The starting design is an antibody Fv directed at a putative TonB box-like protein, possibly a single domain of it. Its heavy chain (HC) and light chain (LC) do not settle into any reliable position on the target. All structures here are models, and the binding outcomes drawn from them are predictions, not measurements.

Target sequence: MFYRHYKGNDYYVLGVVKQGVNPEKAKGYLSATHTETGHVQPVFLYENGFHANIDDSLILYIDTQGNYWLRPEEMFFEYVEVDGQSVRRFTPFNPRTMGGN

Starting design: VH: QVQLQQSGPELVRPGVSVKISCKGSGHIFEHEFLHWVRQSHVKSLEWIGVIKLDSGGTNYNQRFKGKATMTVDKSSSTAYLELARLTSEDSAIYYCSRTIYRASLLLSYWGQGTTLTVSS VL: DIMLTQSPLSLPVSLGDQASISCRSSQGLWYSDGNTYLEWYLQKPGQSPKLLIYKTSNRASGVPDRFSGSGSGTDFILKISRVEAEDLGVYYCFQNVSSPSTFGGGTKLEIK

The predicted pose of the binder on its target:
């Protein structure tokens, strides 16, 4: 699902990352950066989702440059104050209605 | 294309504090980080910590907790490293290094370094 | 903390030689597919460190193809196929997988 950050950048959410890694179940992996620590780690692609060696519930998403990100789920869905207004940190949108393709 | 300009060399006595600056060019984007690294003759390169440029959120190497304080001034695009209760063991070259949204998430851009000498 | 141990500490070479620099981590830096998150930096005399290799084997932009990285798990190697004068300096391995991020102790590449 596509999301717009309140500063104007666009992202695509791939899913929620679950704790627990079993390498034998993985069909592949990707490298993602934790938005709060700056550390890079693998996220394993399972048949039914994403798993990593993590302590928190994280949202996996991709930016327009192809970089993968991990952000605390609570932080992803929170509201922030911009010019005295409470707005979503990330707002979902449909690119077909916003950009004409 | 990003240039990081650090403050000049410091010669100080033990027990004082010092504040080193790292001024960047360009806009601060979401997901950009600035790292502080020091280099001494004894320990070589040591990672001090990372600061998230848009929020000021920090993650420190625990060896430097209480010694180092990282801050950022978004209006001037300047990051700061404050070092407290200095001893001769803090004598080193201090580097800032920045990731750029479009360049990479890696330590691709380094400041010129700031030499700190703590005299006896 | 993840400890990175480099060898040798000093590597004297003649220009045109092949050089190999080793980095060993105290913990695995990889998962099931053998890919790992090890970086290599070069610090030339009087300069700041510069990125050479990321994710074990990927060359950074502008890095000549005579540089190659390899390894898996805990054992990593940087190779230079034909050493040139501009390659002289100190090489550092680096991990950003686990906090604190850590550097190896360095390997000095020098003529003699």
């Amino acid at each position: 699902m596509f999301y717009r950050h309140y500063k104007g950048n666009d992202y695509y959410v791939l899913g929620v990352v679950k704790q627990g890694v079993n390498p034998e179940k993985a069909k592949g992996y990707l490298s993602a950066t934790h938005t709060e620590t700056g550390h890079v780690q693998p996220v394993f692609l399972y048949e039914n989702g994403f798993h990593a060696n993590i302590d928190d519930s994280l949202i996996l998403y991709i930016d327009t440059q192809g970089n993968y990100w991990l952000r605390p789920e609570e932080m992803f869905f929170e509201y922030v104050e911009v010019d005295g207004q409470s707005v979503r940190r990330f707002t979902p949108f449909n690119p077909r209605t916003m950009g004409g393709n | 294309q990003v240039q990081l300009q650090q403050s000049g060399p410091e010669l100080v006595r033990p027990g004082v504090s010092v504040k080193i600056s790292c001024k960047g060019s360009g806009h601060i984007f979401e997901h950009e980080f600035l790292h502080w690294v020091r280099q001494s003759h004894v320990k070589s390169l040591e990672w001090i910590g990372v600061i998230k440029l848009d929020s000021g959120g920090t993650n420190y190497n625990q060896r430097f907790k209480g010694k180092a304080t990282m801050t950022v001034d978004k209006s001037s695009s300047t990051a700061y490293l404050e070092l407290a209760r200095l001893t001769s063991e803090d004598s080193a070259i201090y580097y800032c290094s920045r990731t750029i949204y479009r360049a990479s998430l890696l330590l691709s851009y380094w400041g010129q370094g700031t030499t700190l000498t703590v005299s006896s | 903390d993840i400890m990175l141990t480099q060898s040798p500490l000093s590597l004297p070479v003649s220009l045109g030689d092949q050089a190999s620099i080793s980095c060993r981590s105290s913990q695995g830096l990889w998962y099931s597919d053998g890919n790992t998150y090890l970086e290599w930096y070069l610090q030339k005399p009087g300069q700041s460190p510069k990125l050479l290799i990321y994710k074990t084997s990927n060359r950074a932009s502008g890095v000549p193809d005579r540089f190659s990285g390899s390894g898996s798990g805990t054992d990593f190697i940087l190779k230079i196929s034909r050493v040139e004068a501009e390659d002289l300096g100190v090489y550092y391995c680096f991990q950003n997988v686990s906090s604190p991020s850590t550097f190896g102790g360095g390997t000095k590449l020098e003529i003699k």

Numbering runs sequentially along each chain, and binder residues are marked HC or LC.

## Mutant 1

HC H31→N is computed to be unfavorable. It replaces an imidazole ring in CDR-H1 with a smaller amide, but neither complex is defined well enough to show why this matters.

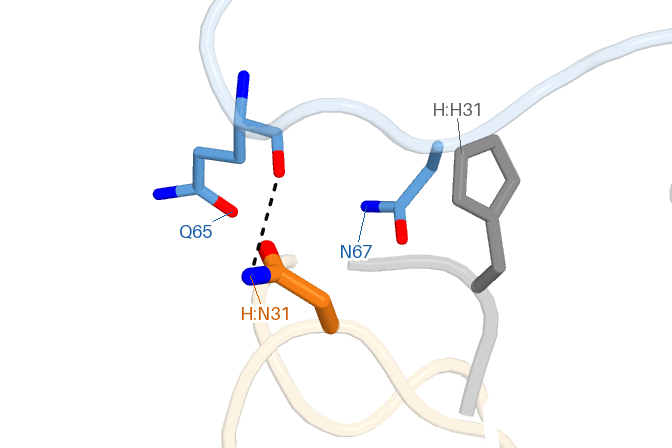
HC H31→N near target Q65 and N67, with the old binder laid onto the new pose and, as in all close-ups, the old side chain gray, the new orange and the target blue. Here and below, any dashes link polar atoms that lie close in one sampled model; a bond that most other predictions lack is treated as absent in the text.

## Mutant 2

With HC K52→Q and LC D33→N/S99→L, computed binding goes down. Charges disappear from CDR-H2 and CDR-L1, and CDR-L3 gains a hydrophobic side chain. The pose remains uncertain, and no single mutation can be blamed.

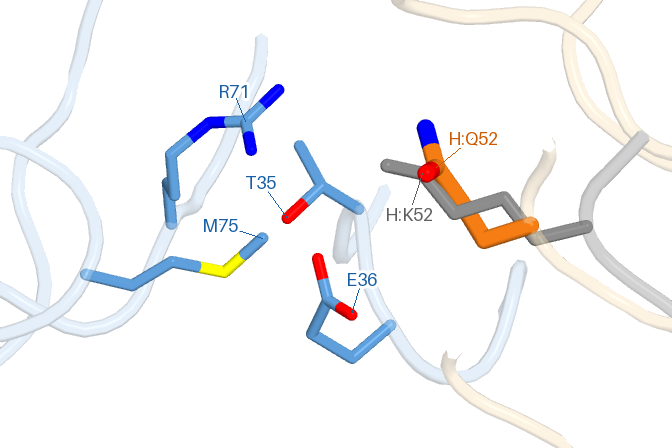
HC K52→Q with target T35, E36, R71 and M75.

## Mutant 3

LC S98→N ranks about level with the starting design. This exchange of small polar residues in CDR-L3 leaves the placement unresolved and is not kept.

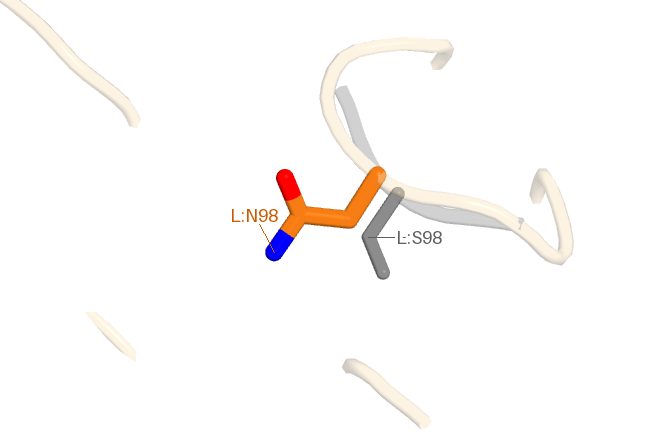
LC S98→N, with no target residue close enough to draw.

## Mutant 4

HC H31→Y ranks worse, again without a dependable pose to explain it. Both a smaller amide and a larger aromatic ring have now fallen short of histidine here.

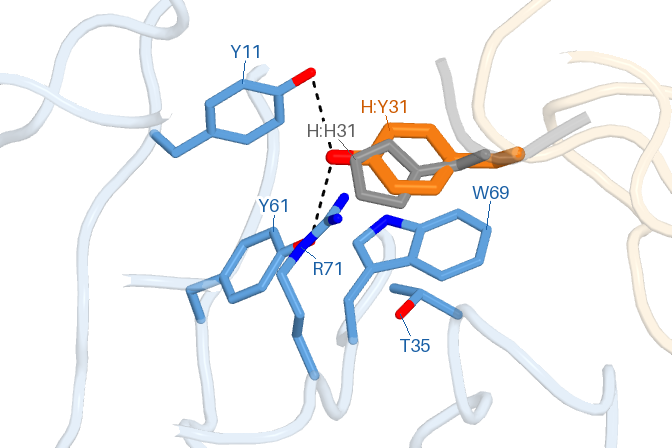
HC H31→Y with target Y11, T35, Y61, W69 and R71.

## Mutant 5

LC S32→Y/S101→R is computed to be unfavorable. Serines in CDR-L1 and CDR-L3 give way to bulky side chains, one positively charged, but no trustworthy contacts reveal the cause.

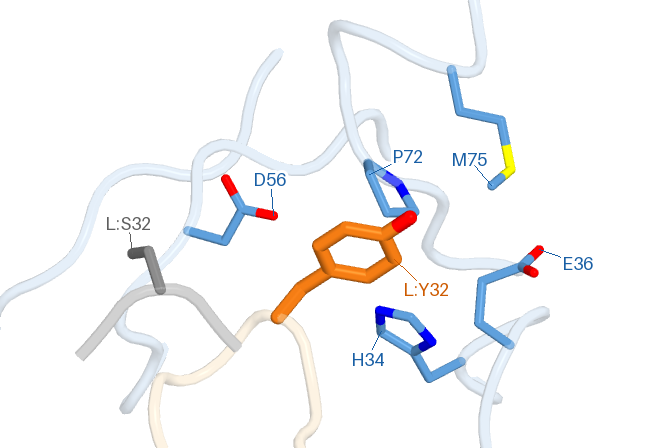
LC S32→Y near target H34, E36, D56, P72 and M75, with the old binder laid onto the new pose.

## Mutant 6

For HC E30→Y/Y101→H, computed binding falls. CDR-H1 loses a carboxylate and CDR-H3 receives a smaller ring. The complex is too uncertain to interpret, and the starting design remains the best so far.

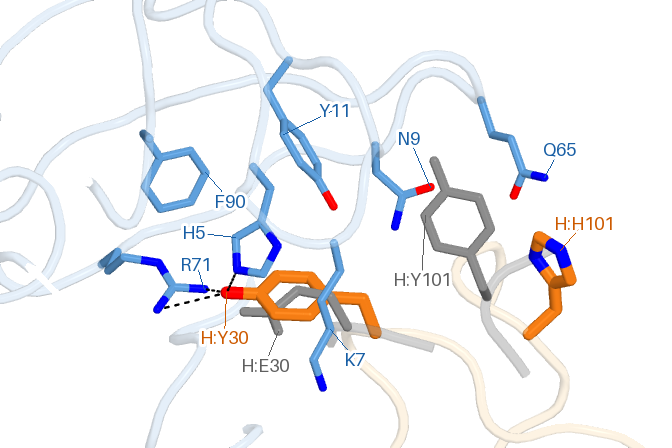
HC E30→Y/Y101→H with target H5, K7, N9, Y11, Q65, R71 and F90.

## Mutant 7

HC K52→N ranks better and becomes the best design so far. A defined pose emerges, in which this CDR-H2 asparagine hydrogen-bonds to the backbone of target loop residue T35. A short neutral amide plausibly fits here better than a long cation, especially with target R71 nearby. Glutamine in mutant 2 gave no such pose, although other mutations accompanied it.

The wider interface can now be read. HC E30 and H31 meet target strand residues around Y11, HC F33 lies against target T35, G38 and W69, and the LC reaches target Y29 and the stretch from G38 to P42.

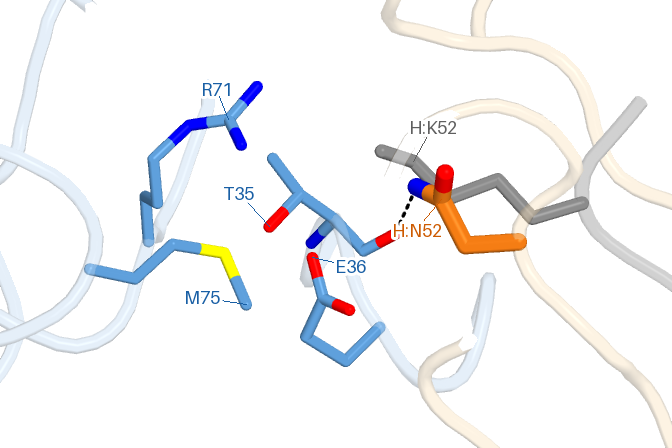
HC K52→N with target T35, E36, R71 and M75.

## Mutant 8

HC V50→L/A103→I with LC S32→L leaves computed binding about the same. HC L50 rests on target T37 as valine did, while HC I103 only grazes target W69, where alanine had no steady contact. LC L32 retains the contact with target Y29 and adds one with F44. Hydrogen bonds also appear from the LC L32 and D33 backbones to target Y29, and from HC N59 to the target T37 backbone. The extra contacts bring no net benefit, and the mutations are dropped.

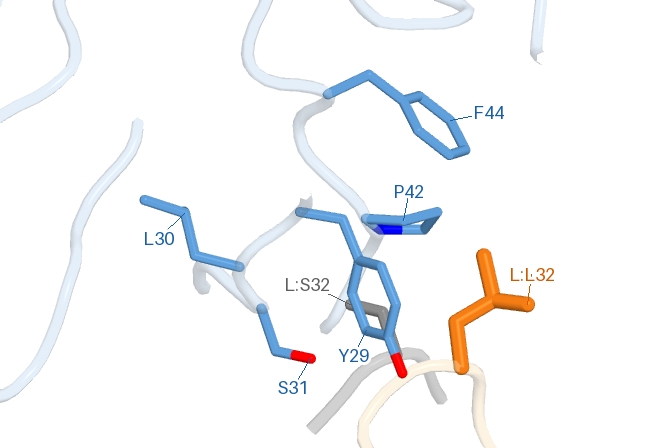
LC S32→L with target Y29, L30, S31, P42 and F44.

## Mutant 9

HC E30→D/H31→L/F33→H is computed to be unfavorable, and the defined pose is lost. Previously, HC E30 lay against target H5 and hydrogen-bonded to N9 and Y11. HC H31 sat among target Y11, Y61 and W69, hydrogen-bonding to Y61. Aspartate has less reach than glutamate, leucine has no side-chain hydrogen bonds to offer, and histidine makes the surface that HC F33 presented to target W69 more polar. Any of these could contribute.

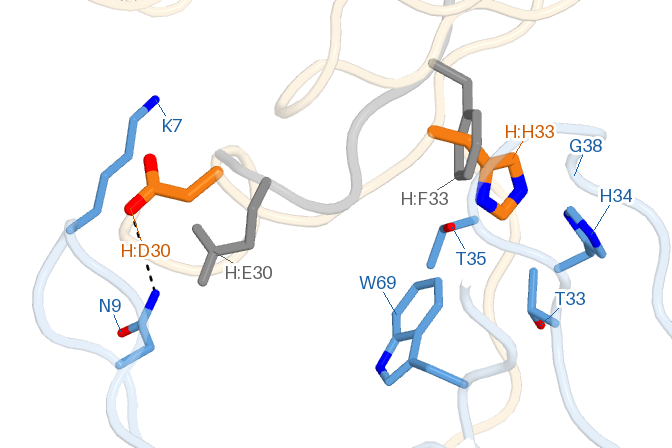
HC F33→H and E30→D with target K7, N9, T33, H34, T35, G38 and W69.

## Mutant 10

HC F33→H/N52→Q/S55→Y ranks far worse, with no reliable placement. Besides altering the phenyl ring over target T35, G38 and W69, it lengthens the amide that bonded to the T35 backbone. It also puts a large ring where HC S55 hydrogen-bonded to target E36 and touched helical M75. Crowding around the target's T35 loop is a reasonable inference, but the effects cannot be separated.

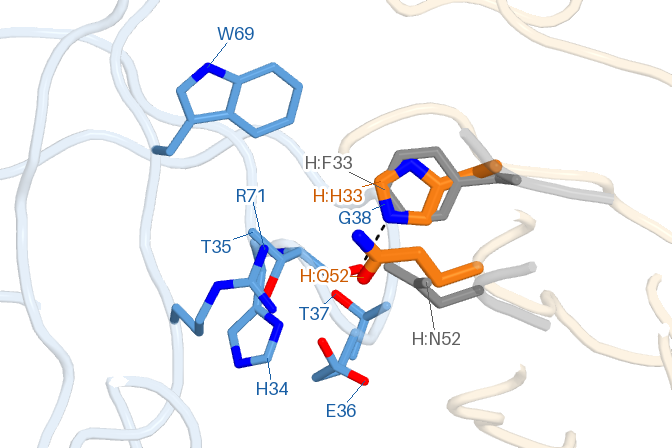
HC F33→H/N52→Q with target H34, T35, E36, T37, G38, W69 and R71.

## Mutant 11

LC Y31→D makes little difference to the ranking and is not kept. The CDR-L1 tyrosine covered target S31, V40, Q41 and P42 and hydrogen-bonded to the V40 and Q41 backbone. Aspartate instead bonds through its own backbone to target Y29. LC W30 moves against target P42, while LC S32 loses its packing with Y29. This rearrangement may compensate for the missing ring.

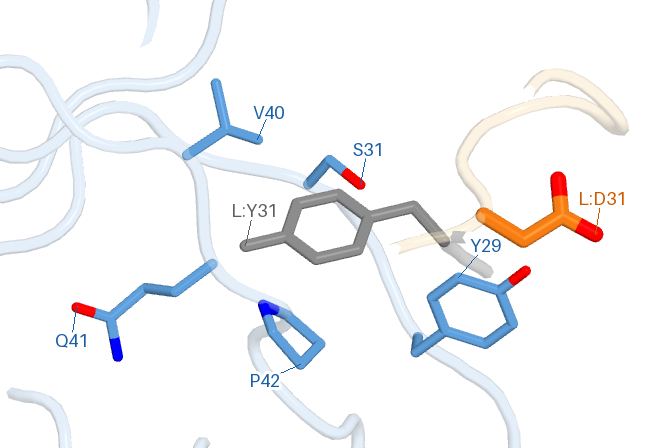
LC Y31→D with target Y29, S31, V40, Q41 and P42.

## Mutant 12

Computed binding drops sharply with HC E30→Y and LC Y31→I/N96→V, and the pose becomes uncertain. The carboxylate that bonded to target N9 and Y11 is gone, as is the CDR-L3 amide of LC N96, a residue that bonded to target H39 and the G38 backbone. Because the LC Y31 ring was dispensable in mutant 11, these polar losses are the likelier causes, though isoleucine may carry its own cost.

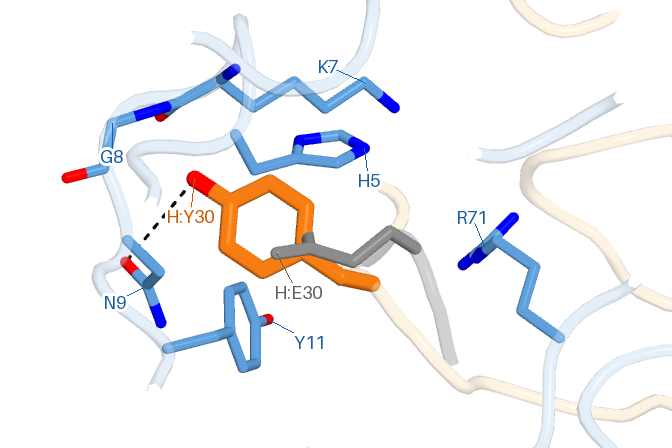
HC E30→Y with target H5, K7, G8, N9, Y11 and R71.

## Mutant 13

HC D54→E/S104→R is computed to be favorable and becomes the best design so far. In CDR-H2, aspartate hydrogen-bonded to target Y6 and formed salt bridges with K7 and R89. The longer glutamate keeps the Y6 and R89 interactions, trades K7 for R71, adds a hydrogen bond to H5, and lies against H5 and Y6. In CDR-H3, arginine just brushes target Q65, where serine had no steady partner.

Elsewhere, the HC A103 backbone bonds to target Q65, and LC S101 bonds to target H39 as HC N59 and LC S99 lose their interactions with it. The contacts suggest that glutamate's extra reach helps, but neither mutation is tested alone.

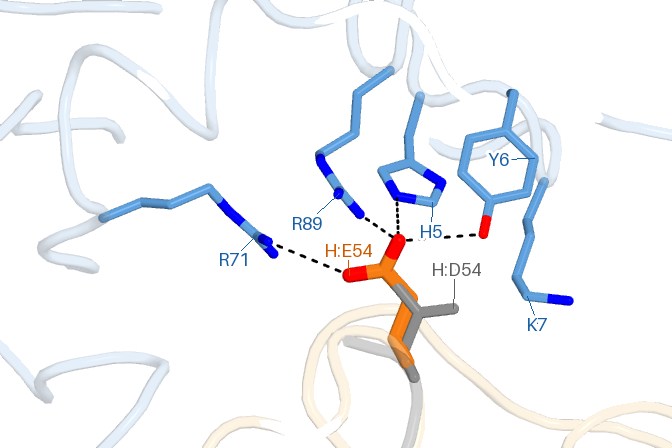
HC D54→E with target H5, Y6, K7, R71 and R89.

## Mutant 14

HC F33→Q/S55→Q is computed to be strongly unfavorable, and the binder loses its defined position. Flexible amides replace the ring that lay on target T35, G38 and W69 and the small hydroxyl beside target E36 and M75. Every mutant altering HC F33 has ranked worse, always alongside other mutations, so its importance remains an inference.

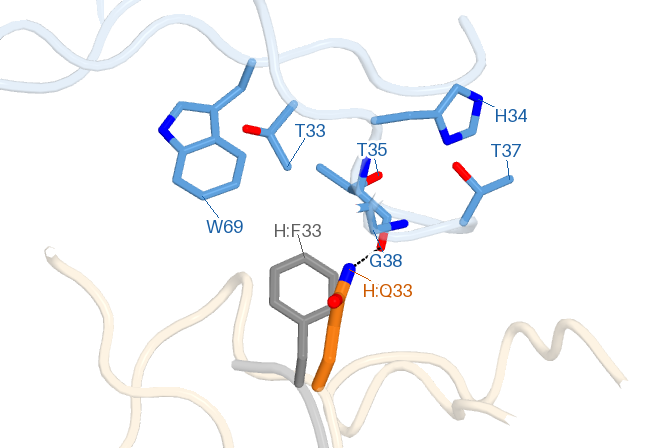
HC F33→Q with target T33, H34, T35, T37, G38 and W69.

## Mutant 15

With HC F29→N/A103→G and LC Y31→D, computed binding goes up greatly, giving a new best design so far. The new residues themselves make only glancing contacts. HC N29 skims target K7 and N9, where phenylalanine had no steady partner. HC G103 loses the backbone bond to target Q65 and grazes V40. LC D31 gives up tyrosine's packing against target V40, Q41 and P42 for a light touch on S31 and V40.

CDR-H3, however, engages more closely: HC Y101 meets target N67, HC R104 meets V40 and HC L105 meets G38. Meanwhile HC E30 loses its packing with target N9, HC F33 leaves W69, and HC E54 loses its hydrogen bond to H5. Glycine's flexibility and the space vacated by tyrosine may let CDR-H3 settle. No single mutation can be credited, and LC Y31→D alone was neutral in an earlier background.

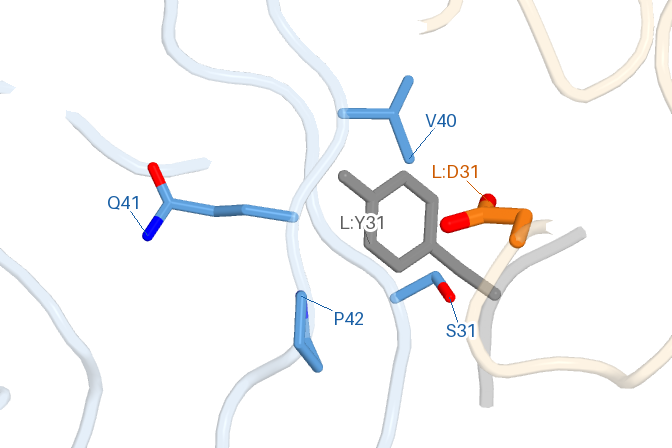
LC Y31→D with target S31, V40, Q41 and P42.

## Mutant 16

HC E54→I ranks far worse and is discarded. Isoleucine only rests against target K7, forfeiting the salt bridges to R71 and R89, the hydrogen bond to Y6 and the packing with H5 and Y6. The HC I28 backbone bond to target K7 and the HC S55 contact with M75 also disappear. This single mutation suggests that the basic patch needs a carboxylate, which both aspartate and glutamate supplied.

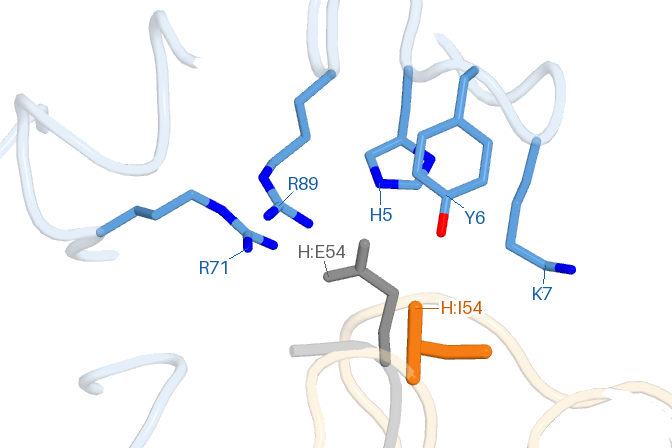
HC E54→I with target H5, Y6, K7, R71 and R89.

## What the predictions favor

The best design overall is mutant 15, which carries HC F29→N/K52→N/D54→E/A103→G/S104→R and LC Y31→D. It ranks far better than the start, and its interface is modeled with moderate confidence.

Final design: VH: QVQLQQSGPELVRPGVSVKISCKGSGHINEHEFLHWVRQSHVKSLEWIGVINLESGGTNYNQRFKGKATMTVDKSSSTAYLELARLTSEDSAIYYCSRTIYRGRLLLSYWGQGTTLTVSS VL: DIMLTQSPLSLPVSLGDQASISCRSSQGLWDSDGNTYLEWYLQKPGQSPKLLIYKTSNRASGVPDRFSGSGSGTDFILKISRVEAEDLGVYYCFQNVSSPSTFGGGTKLEIK

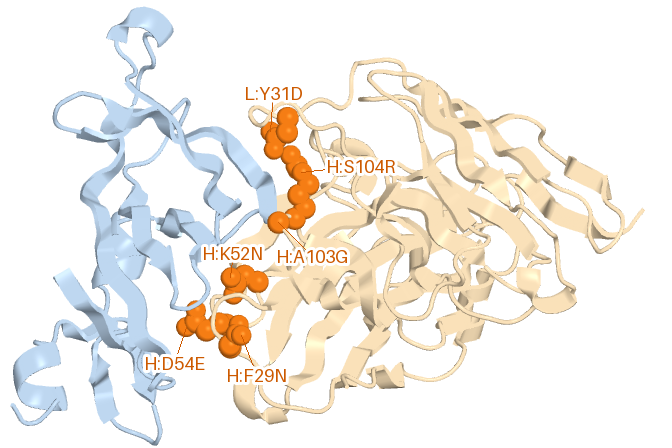
The final complex, with the target pale blue, the binder pale orange and side chains that differ from the start as orange spheres.

The predictions favor an interface carried mainly by the HC. The clearest preferences, each supported by a single mutation, are an acid at HC 54 facing target R71 and R89, and a short amide at HC 52 bonding to the target T35 backbone. The models also favor glutamate at HC 30 for target N9 and Y11, and histidine at HC 31 among target Y11, Y61 and W69. Evidence from combined mutations supports a phenyl ring at HC 33 over target T35 and G38, and a small hydroxyl at HC 55 beside target E36.

In CDR-H3, HC Y101 hydrogen-bonds to target T33 and lies against N67 and W69, while HC R104 and L105 cover target V40 and G38 next to a glycine at HC 103. The LC contributes chiefly through S32, against target Y29 and P42, and needs no ring at LC 31. The predictions argue against hydrophobic replacements for the hydrogen-bonding and charged residues, lysine at HC 52 and, less certainly, longer side chains at HC 52 and 55 or polar ones at HC 33.